How does a small protein grip a surface that is part oily and part polar? The site on this target, a YCII-related domain-containing protein from Actinacidiphila bryophytorum, mixes histidine-rich strands with loops bearing proline, leucine and arginine. A binder must cover nonpolar groups without leaving buried polar ones unpartnered.

Target sequence: MYLVHVHLRHREGALLPIQAPSWIVDAARQADSVEHVVVHRPASATPVLGVYLLADRLEDAEQRAADLCRHVLYARPELSGWGVTDAQVPLLRFGLDG

Starting sequence of the 70-residue minibinder: SKYLFAFDDEEFYKAAEEGNADEVFAILEAEYGGENMSISIVELNGKEYYDILAYDEEDETYSSFVFEKQ

A model of the two together, with the target as the first chain:
């Protein structure tokens, strides 16, 4: 199981629509390997999706999470202007002793 | 800066292992500031976890903290 942080950015700096978390989660749950999606909206930074998925390799997890998120963004006209700027497995996990 | 050393703190690790969410949140809020954090709950394999994203404004870097919700 991997957690991938997928960073989102709007071309014009718009805020993520309030419904977007539910749209993204619903679309992502159609993928067989995705266990969960969380949406992070820290007030001081751009949104980050936390994608929990099954993959054999870290680089495969990052690529598949990015591709999934791009597909979701491109499928909805309401998400026009949003794009993926980065996708990475975070290296720091406290409390899990991973 | 050296935020990784702040999380080598024995009190942080003990609180996270014990599932003492209030203490973990207090430590992280002191380090990052609440406006730089996002806290969610995730269910994986019938267990609940806290999933915390923290943003360091000075370094423009992100950190992830995941621990079991007791």
């Amino acid at each position: 199981m991997y957690l991938v942080h997928v960073h989102l950015r709007h071309r014009e700096g718009a805020l993520l629509p309030i419904q977007a978390p539910s749209w993204i989660v619903d679309a992502a749950r159609q993928a067989d390997s995705v266990e969960h999606v969380v949406v992070h909206r820290p007030a001081s930074a751009t949104p980050v999706l936390g994608v929990y998925l099954l993959a054999d390799r870290l680089e495969d997890a990052e690529q598949r999470a990015a591709d999934l998120c791009r597909h979701v963004l491109y499928a909805r006209p309401e998400l026009s202007g949003w794009g993926v700027t980065d996708a990475q497995v975070p290296l720091l996990r406290f409390g899990l002793d991973g | 800066s050296k935020y990784l050393f702040a999380f080598d703190d024995e009190e942080f690790y003990k609180a996270a292992e014990e599932g003492n969410a209030d203490e973990v949140f207090a430590i992280l809020e002191a380090e990052y500031g609440g406006e730089n954090m996002s806290i969610s709950i995730v269910e994986l394999n019938g267990k609940e976890y806290y999933d915390i994203l923290a943003y360091d404004e000075e370094d423009e870097t992100y950190s992830s903290f995941v621990f079991e919700k007791q």

All structures and binding effects here are model predictions, not experimental findings. Each step swaps binder residues in the parent, the best design so far, and is judged against it.

Problem: State how swapping N to L at position 36, D to S at position 51 and L to F at position 53 alters the interaction with the target.

Solution: The predicted interaction is greatly diminished. In the parent, loop residue N36 hydrogen-bonds to target S44. On the second strand, D51 bonds to target H40 and Y52, and L53 rests on target H40, P42 and V48. The variant has no reliable pose, so no single swap can be blamed. The parent stays.

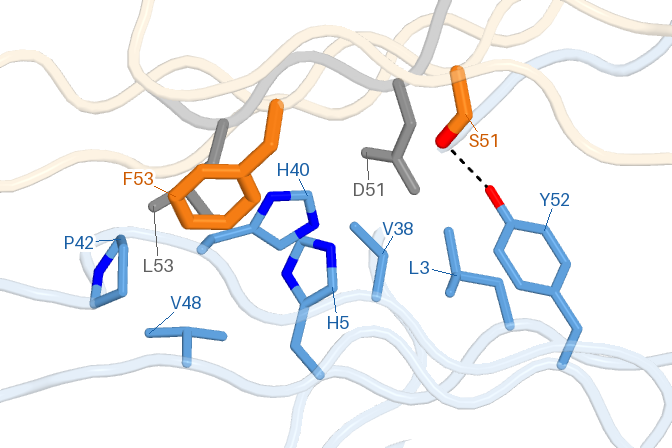
L to F at position 53 and D to S at position 51 near target H40, P42, V48 and Y52, with old side chains gray, new ones orange and target residues blue. The close-ups each come from a single predicted structure, whose polar contacts are dashed; the text counts only contacts that most of the models share.

Problem: With L to Y at position 53, variant and parent bind about equally. True or false?

Solution: False; the variant is predicted to bind worse. Y53 keeps leucine's partners and adds target H5, but binder Y62 loses touch with target A45. The larger ring may crowd its surroundings, so leucine stays.

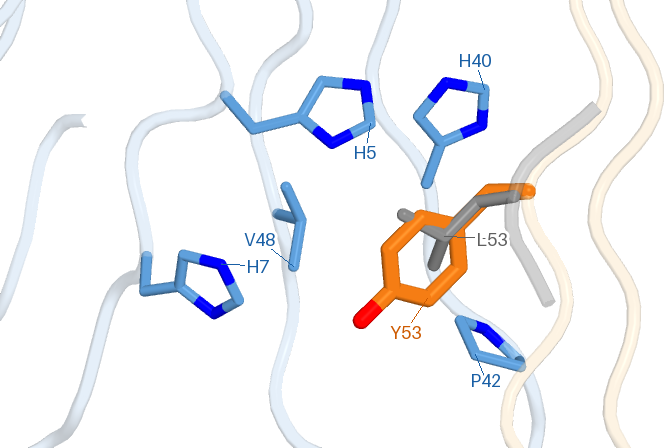
L to Y at position 53, with target H5, H40, P42 and V48.

Problem: Does swapping Y to T at position 3 and L to S at position 53 reduce affinity?

Solution: Yes, predicted affinity decreases. Position 3, in the opening loop, has no lasting contact in either design. S53 reaches only target H40, leaving target P42 and V48, and the binder shifts. Lost nonpolar cover is a plausible cause, though the swaps are not separated. Both are dropped.

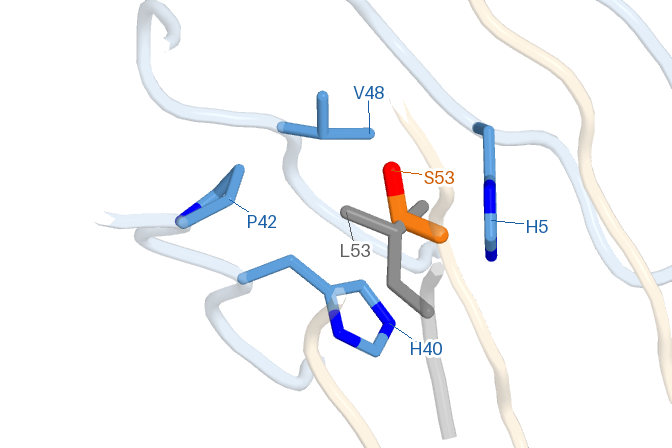
L to S at position 53, with target H40, P42 and V48.

Problem: How would you describe the impact of D to S at position 51 alone?

Solution: Strongly negative, the model predicts. Serine still hydrogen-bonds to target Y52, but no longer packs against it or bonds to target H40. Aspartate's longer reach and branched carboxylate probably let it bridge histidine and tyrosine as a lone hydroxyl cannot. D51 stays.

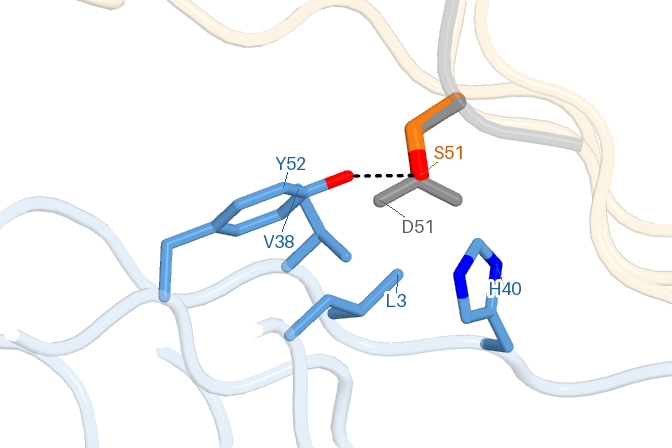
D to S at position 51, with target H40 and Y52.

Problem: State how S to H at position 40 alters the interaction.

Solution: The predicted interaction is enhanced. On the first strand, binder H40 keeps serine's contact with target V38 and adds a hydrogen bond to the backbone of target V39. Binder N36 also gains bonds to the backbone of target A43 and S44, and the backbone of binder F5 bonds to target R93. Histidine seems to supply both a packing surface and a polar group with enough reach. This variant becomes the parent.

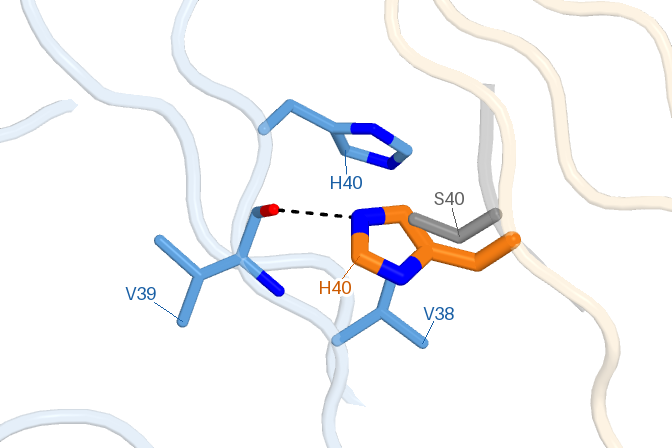
S to H at position 40, with target V38, V39 and H40.

Problem: With L to E at position 44 and D to Y at position 51, variant and parent bind about equally. True or false?

Solution: False; predicted binding is far worse. In the parent, L44 on the first strand lies against target Y52 and L96, beside D51's bridge. The variant cannot be placed with confidence. A charge on a nonpolar patch or a bulky ring replacing the carboxylate could each be responsible. Neither swap is kept.

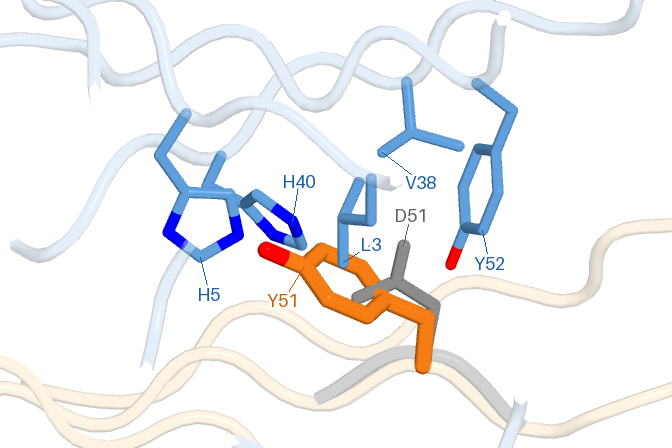
D to Y at position 51, with the variant laid onto the earlier design's pose near target H40 and Y52.

Problem: Does A to D at position 21 reduce affinity?

Solution: Yes, computed affinity decreases. This position in the second helix has no steady target contact with either side chain, and elsewhere binder V66 gains one with target L92. The contacts do not explain the loss. Alanine stays.

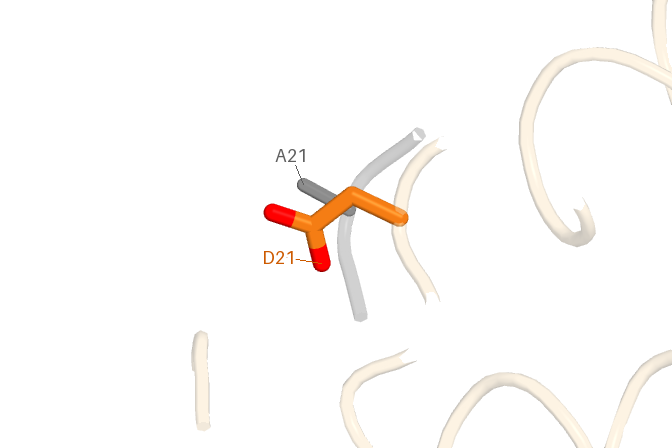
A to D at position 21, with no target residue close enough to draw.

Problem: How would you describe the impact of F to H at position 5 with S to L at position 64?

Solution: Positive, according to the prediction. Binder H5, in the opening loop, still touches target L91 but loses phenylalanine's backbone bond to target R93. On the third strand, S64 packs only against target P90, whereas L64 adds target H5 and L92 and pairs its backbone with that of target R93. Binder L4 and Y32 also engage that arginine. Leucine plausibly fills space that serine leaves open, but the credit belongs to the pair. Both swaps enter the parent.

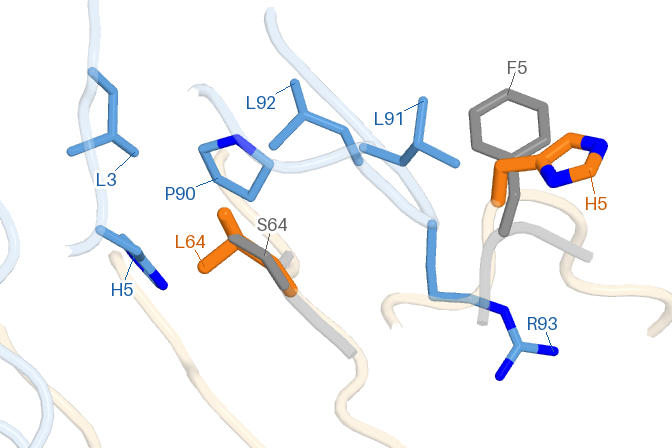
S to L at position 64 and F to H at position 5, with target H5, P90, L91, L92 and R93.

Problem: State how Y to V at position 3 with Y to F at position 62 alters the interaction.

Solution: The modelled interaction is greatly diminished. In this parent, Y3 hydrogen-bonds to target H5 and H7 and packs against them and target Q88 and P90. Valine holds none of these, and binder S1 lets go of target H7 and Q88. F62, on the third strand, keeps tyrosine's contacts with target H7, A45 and V48. This suggests position 3 is the trouble, without proving it. Both tyrosines stay.

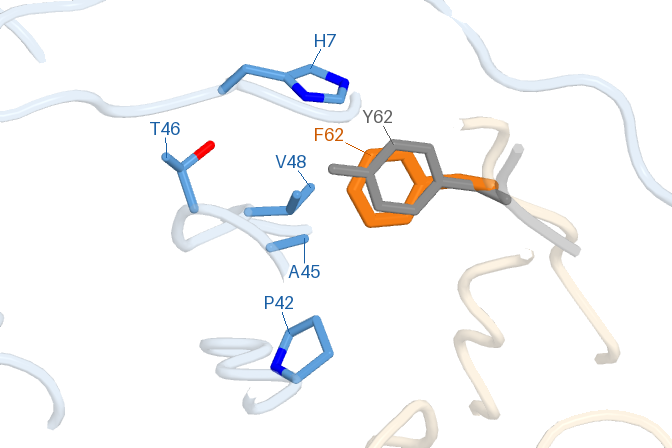
Y to F at position 62, with target H7, A45 and V48.

Problem: With Y to I at position 49, L to M at position 53 and S to F at position 63, variant and parent bind about equally. True or false?

Solution: False; the variant is expected to bind far worse. Position 49, on the second strand, loses a faint touch on target L96. M53 keeps leucine's partners and adds target P42. On the third strand, F63 trades serine's hydrogen bond and packing with target R93 for contact with target L91. Binder S1 again releases target H7 and Q88. Blame cannot be assigned, and all three swaps are dropped.

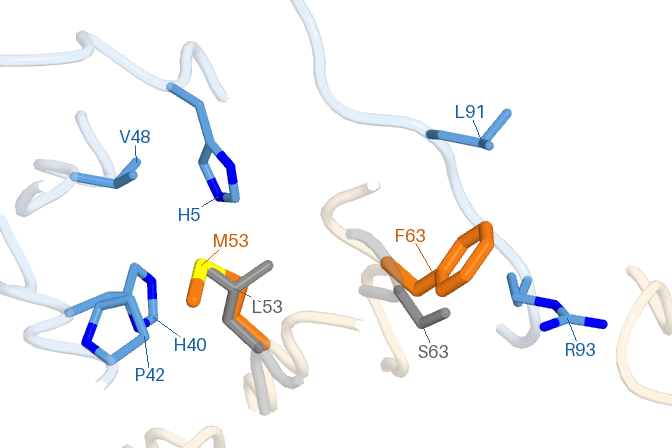
L to M at position 53 and S to F at position 63, with target H5, H40, P42, V48, L91 and R93.

Problem: Does swapping E to K at position 35, L to I at position 53 and Y to L at position 55 reduce affinity?

Solution: Yes, predicted affinity falls sharply. Loop position 35 loses its backbone pairing with target A43, and I53 misses target H5. Y55, on the second strand, covers target P42, S44 and A45, whereas L55 only grazes target R41. Together the swaps seem to loosen the hold on this target loop. The parent is unchanged.

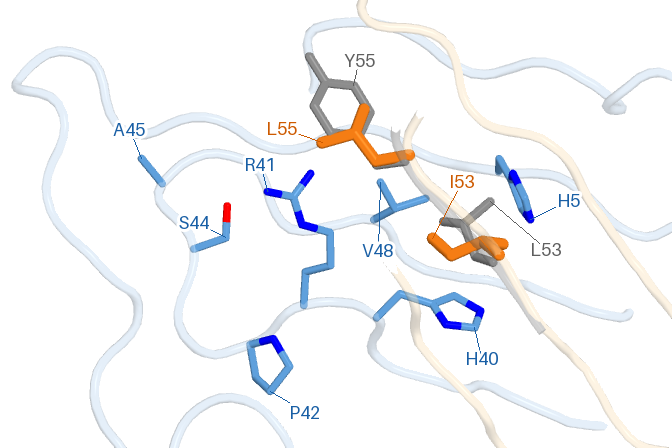
L to I at position 53 and Y to L at position 55, with target H40, R41, P42, S44, A45 and V48.

Problem: How would you describe the impact of E to A at position 23 with V to I at position 66?

Solution: Negligible, by the model's estimate. Position 23, in the second helix, makes no lasting target contact either way. On the third strand, I66 keeps valine's packing against target L92 and backbone pairing with target F94, though not with target L96. The similar branched side chains seem to do similar work. The parent stays.

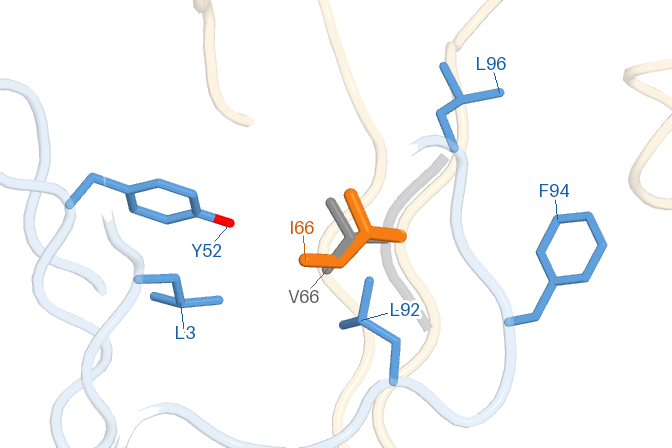
V to I at position 66, with target L92, F94 and L96.

Problem: State how K to I at position 47, S to A at position 63 and V to I at position 66 alter the interaction.

Solution: The predicted interaction is enhanced. Position 47, on the second strand, has no steady target contact before or after. A63 gives up serine's bond to target R93 and just brushes target F94. I66 rests on target R93 instead of L92, still pairing with the backbone of target F94. Binder L4 and F7 gain contact with that phenylalanine, and binder F12 with target G95. The target's tail may be better enclosed, but no swap is isolated as the cause. All three enter the parent.

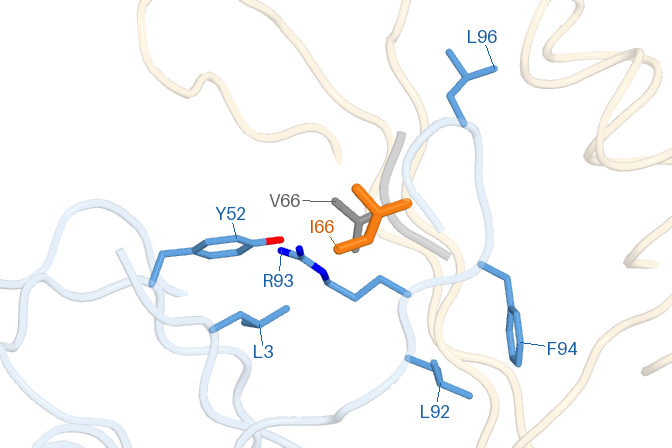
V to I at position 66, with target L92, R93, F94 and L96.

Problem: With L to E at position 64, variant and parent bind about equally. True or false?

Solution: False; computed binding is far worse. L64 packs against target H5, P90 and R93. Glutamate hydrogen-bonds to target H5 but packs only against target L92, and its backbone pairing moves from target F94 to R93. The new bond probably cannot repay lost packing and the cost of burying a charge. Leucine stays.

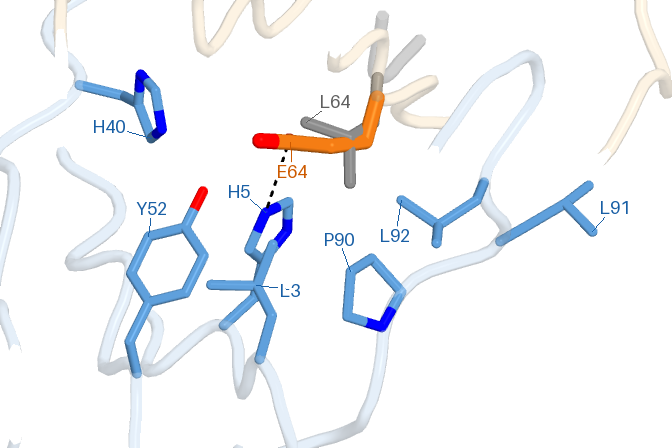
L to E at position 64, with target H5, P90 and L92.

Problem: Does Y to S at position 55 reduce affinity?

Solution: Yes, modelled affinity drops steeply. Serine hydrogen-bonds to target S44 but gives up the ring's packing across target P42, S44 and A45. Binder S1 also loses target H7 and D86. This target loop appears to need broad cover, which the earlier leucine also fails to supply. Tyrosine stays.

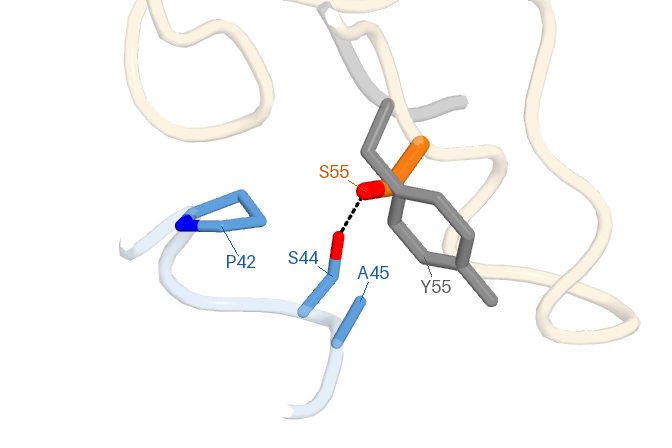
Y to S at position 55, with target P42, S44 and A45.

Problem: How would you describe the impact of Y to H at position 3, F to L at position 7 and E to F at position 17?

Solution: Strongly negative, as predicted by the model. Binder H3 loses tyrosine's hold on target H5, H7, Q88 and P90, and binder L7 leaves target F94; both only skim target R93. F17, in the first helix, adds a faint touch on target F94 where glutamate has no steady contact. The binder's opening loop seems dislodged, though the swaps are not separated. None is kept.

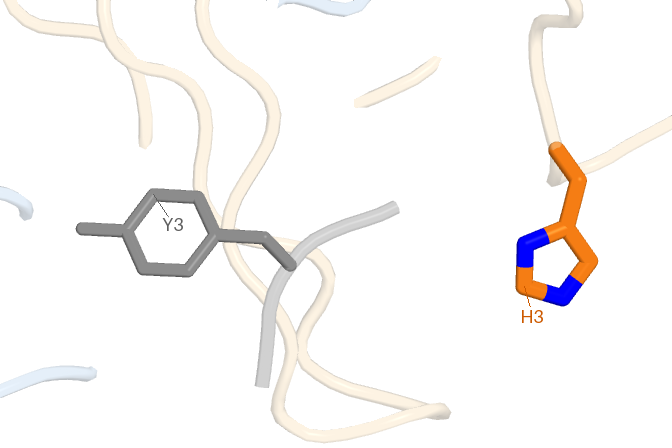
Y to H at position 3, with the old binder laid onto the new pose and no target residue close enough to draw.

The best design carries S to H at position 40, F to H at position 5, S to L at position 64, K to I at position 47, S to A at position 63 and V to I at position 66. It is predicted to bind far better than the start, with a confidently modelled interface.

Final sequence: SKYLHAFDDEEFYKAAEEGNADEVFAILEAEYGGENMSIHIVELNGIEYYDILAYDEEDETYALFIFEKQ

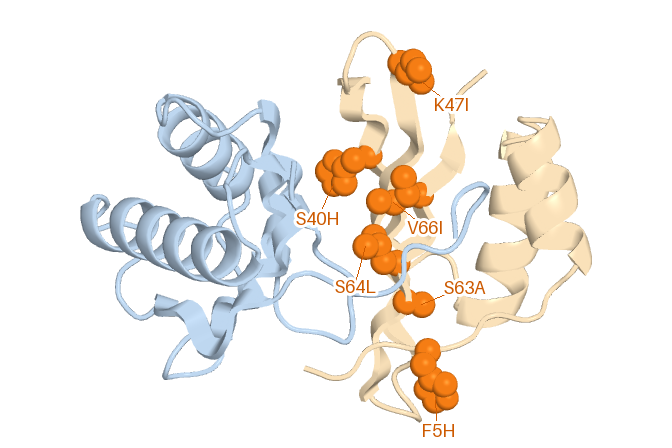
The whole final complex, with the target pale blue, the binder pale orange and side chains that differ from the start as orange spheres.

What does this target want? The predictions favor aspartate at binder position 51, bridging target H40 and Y52, and histidine at 40, reaching the backbone of target V39. They favor leucine at 53 and 64, on either side of target H5, and tyrosine at 55 across target P42, S44 and A45. Less directly, they support tyrosine at 3 against target H5 and H7, and nonpolar side chains around target F94, with valine or isoleucine at 66. They disfavor serine at 51 or 55, tyrosine at 53, glutamate at 64 and, for reasons unclear, aspartate at 21. Above all, they warn against trading broad packing for a hydrogen bond.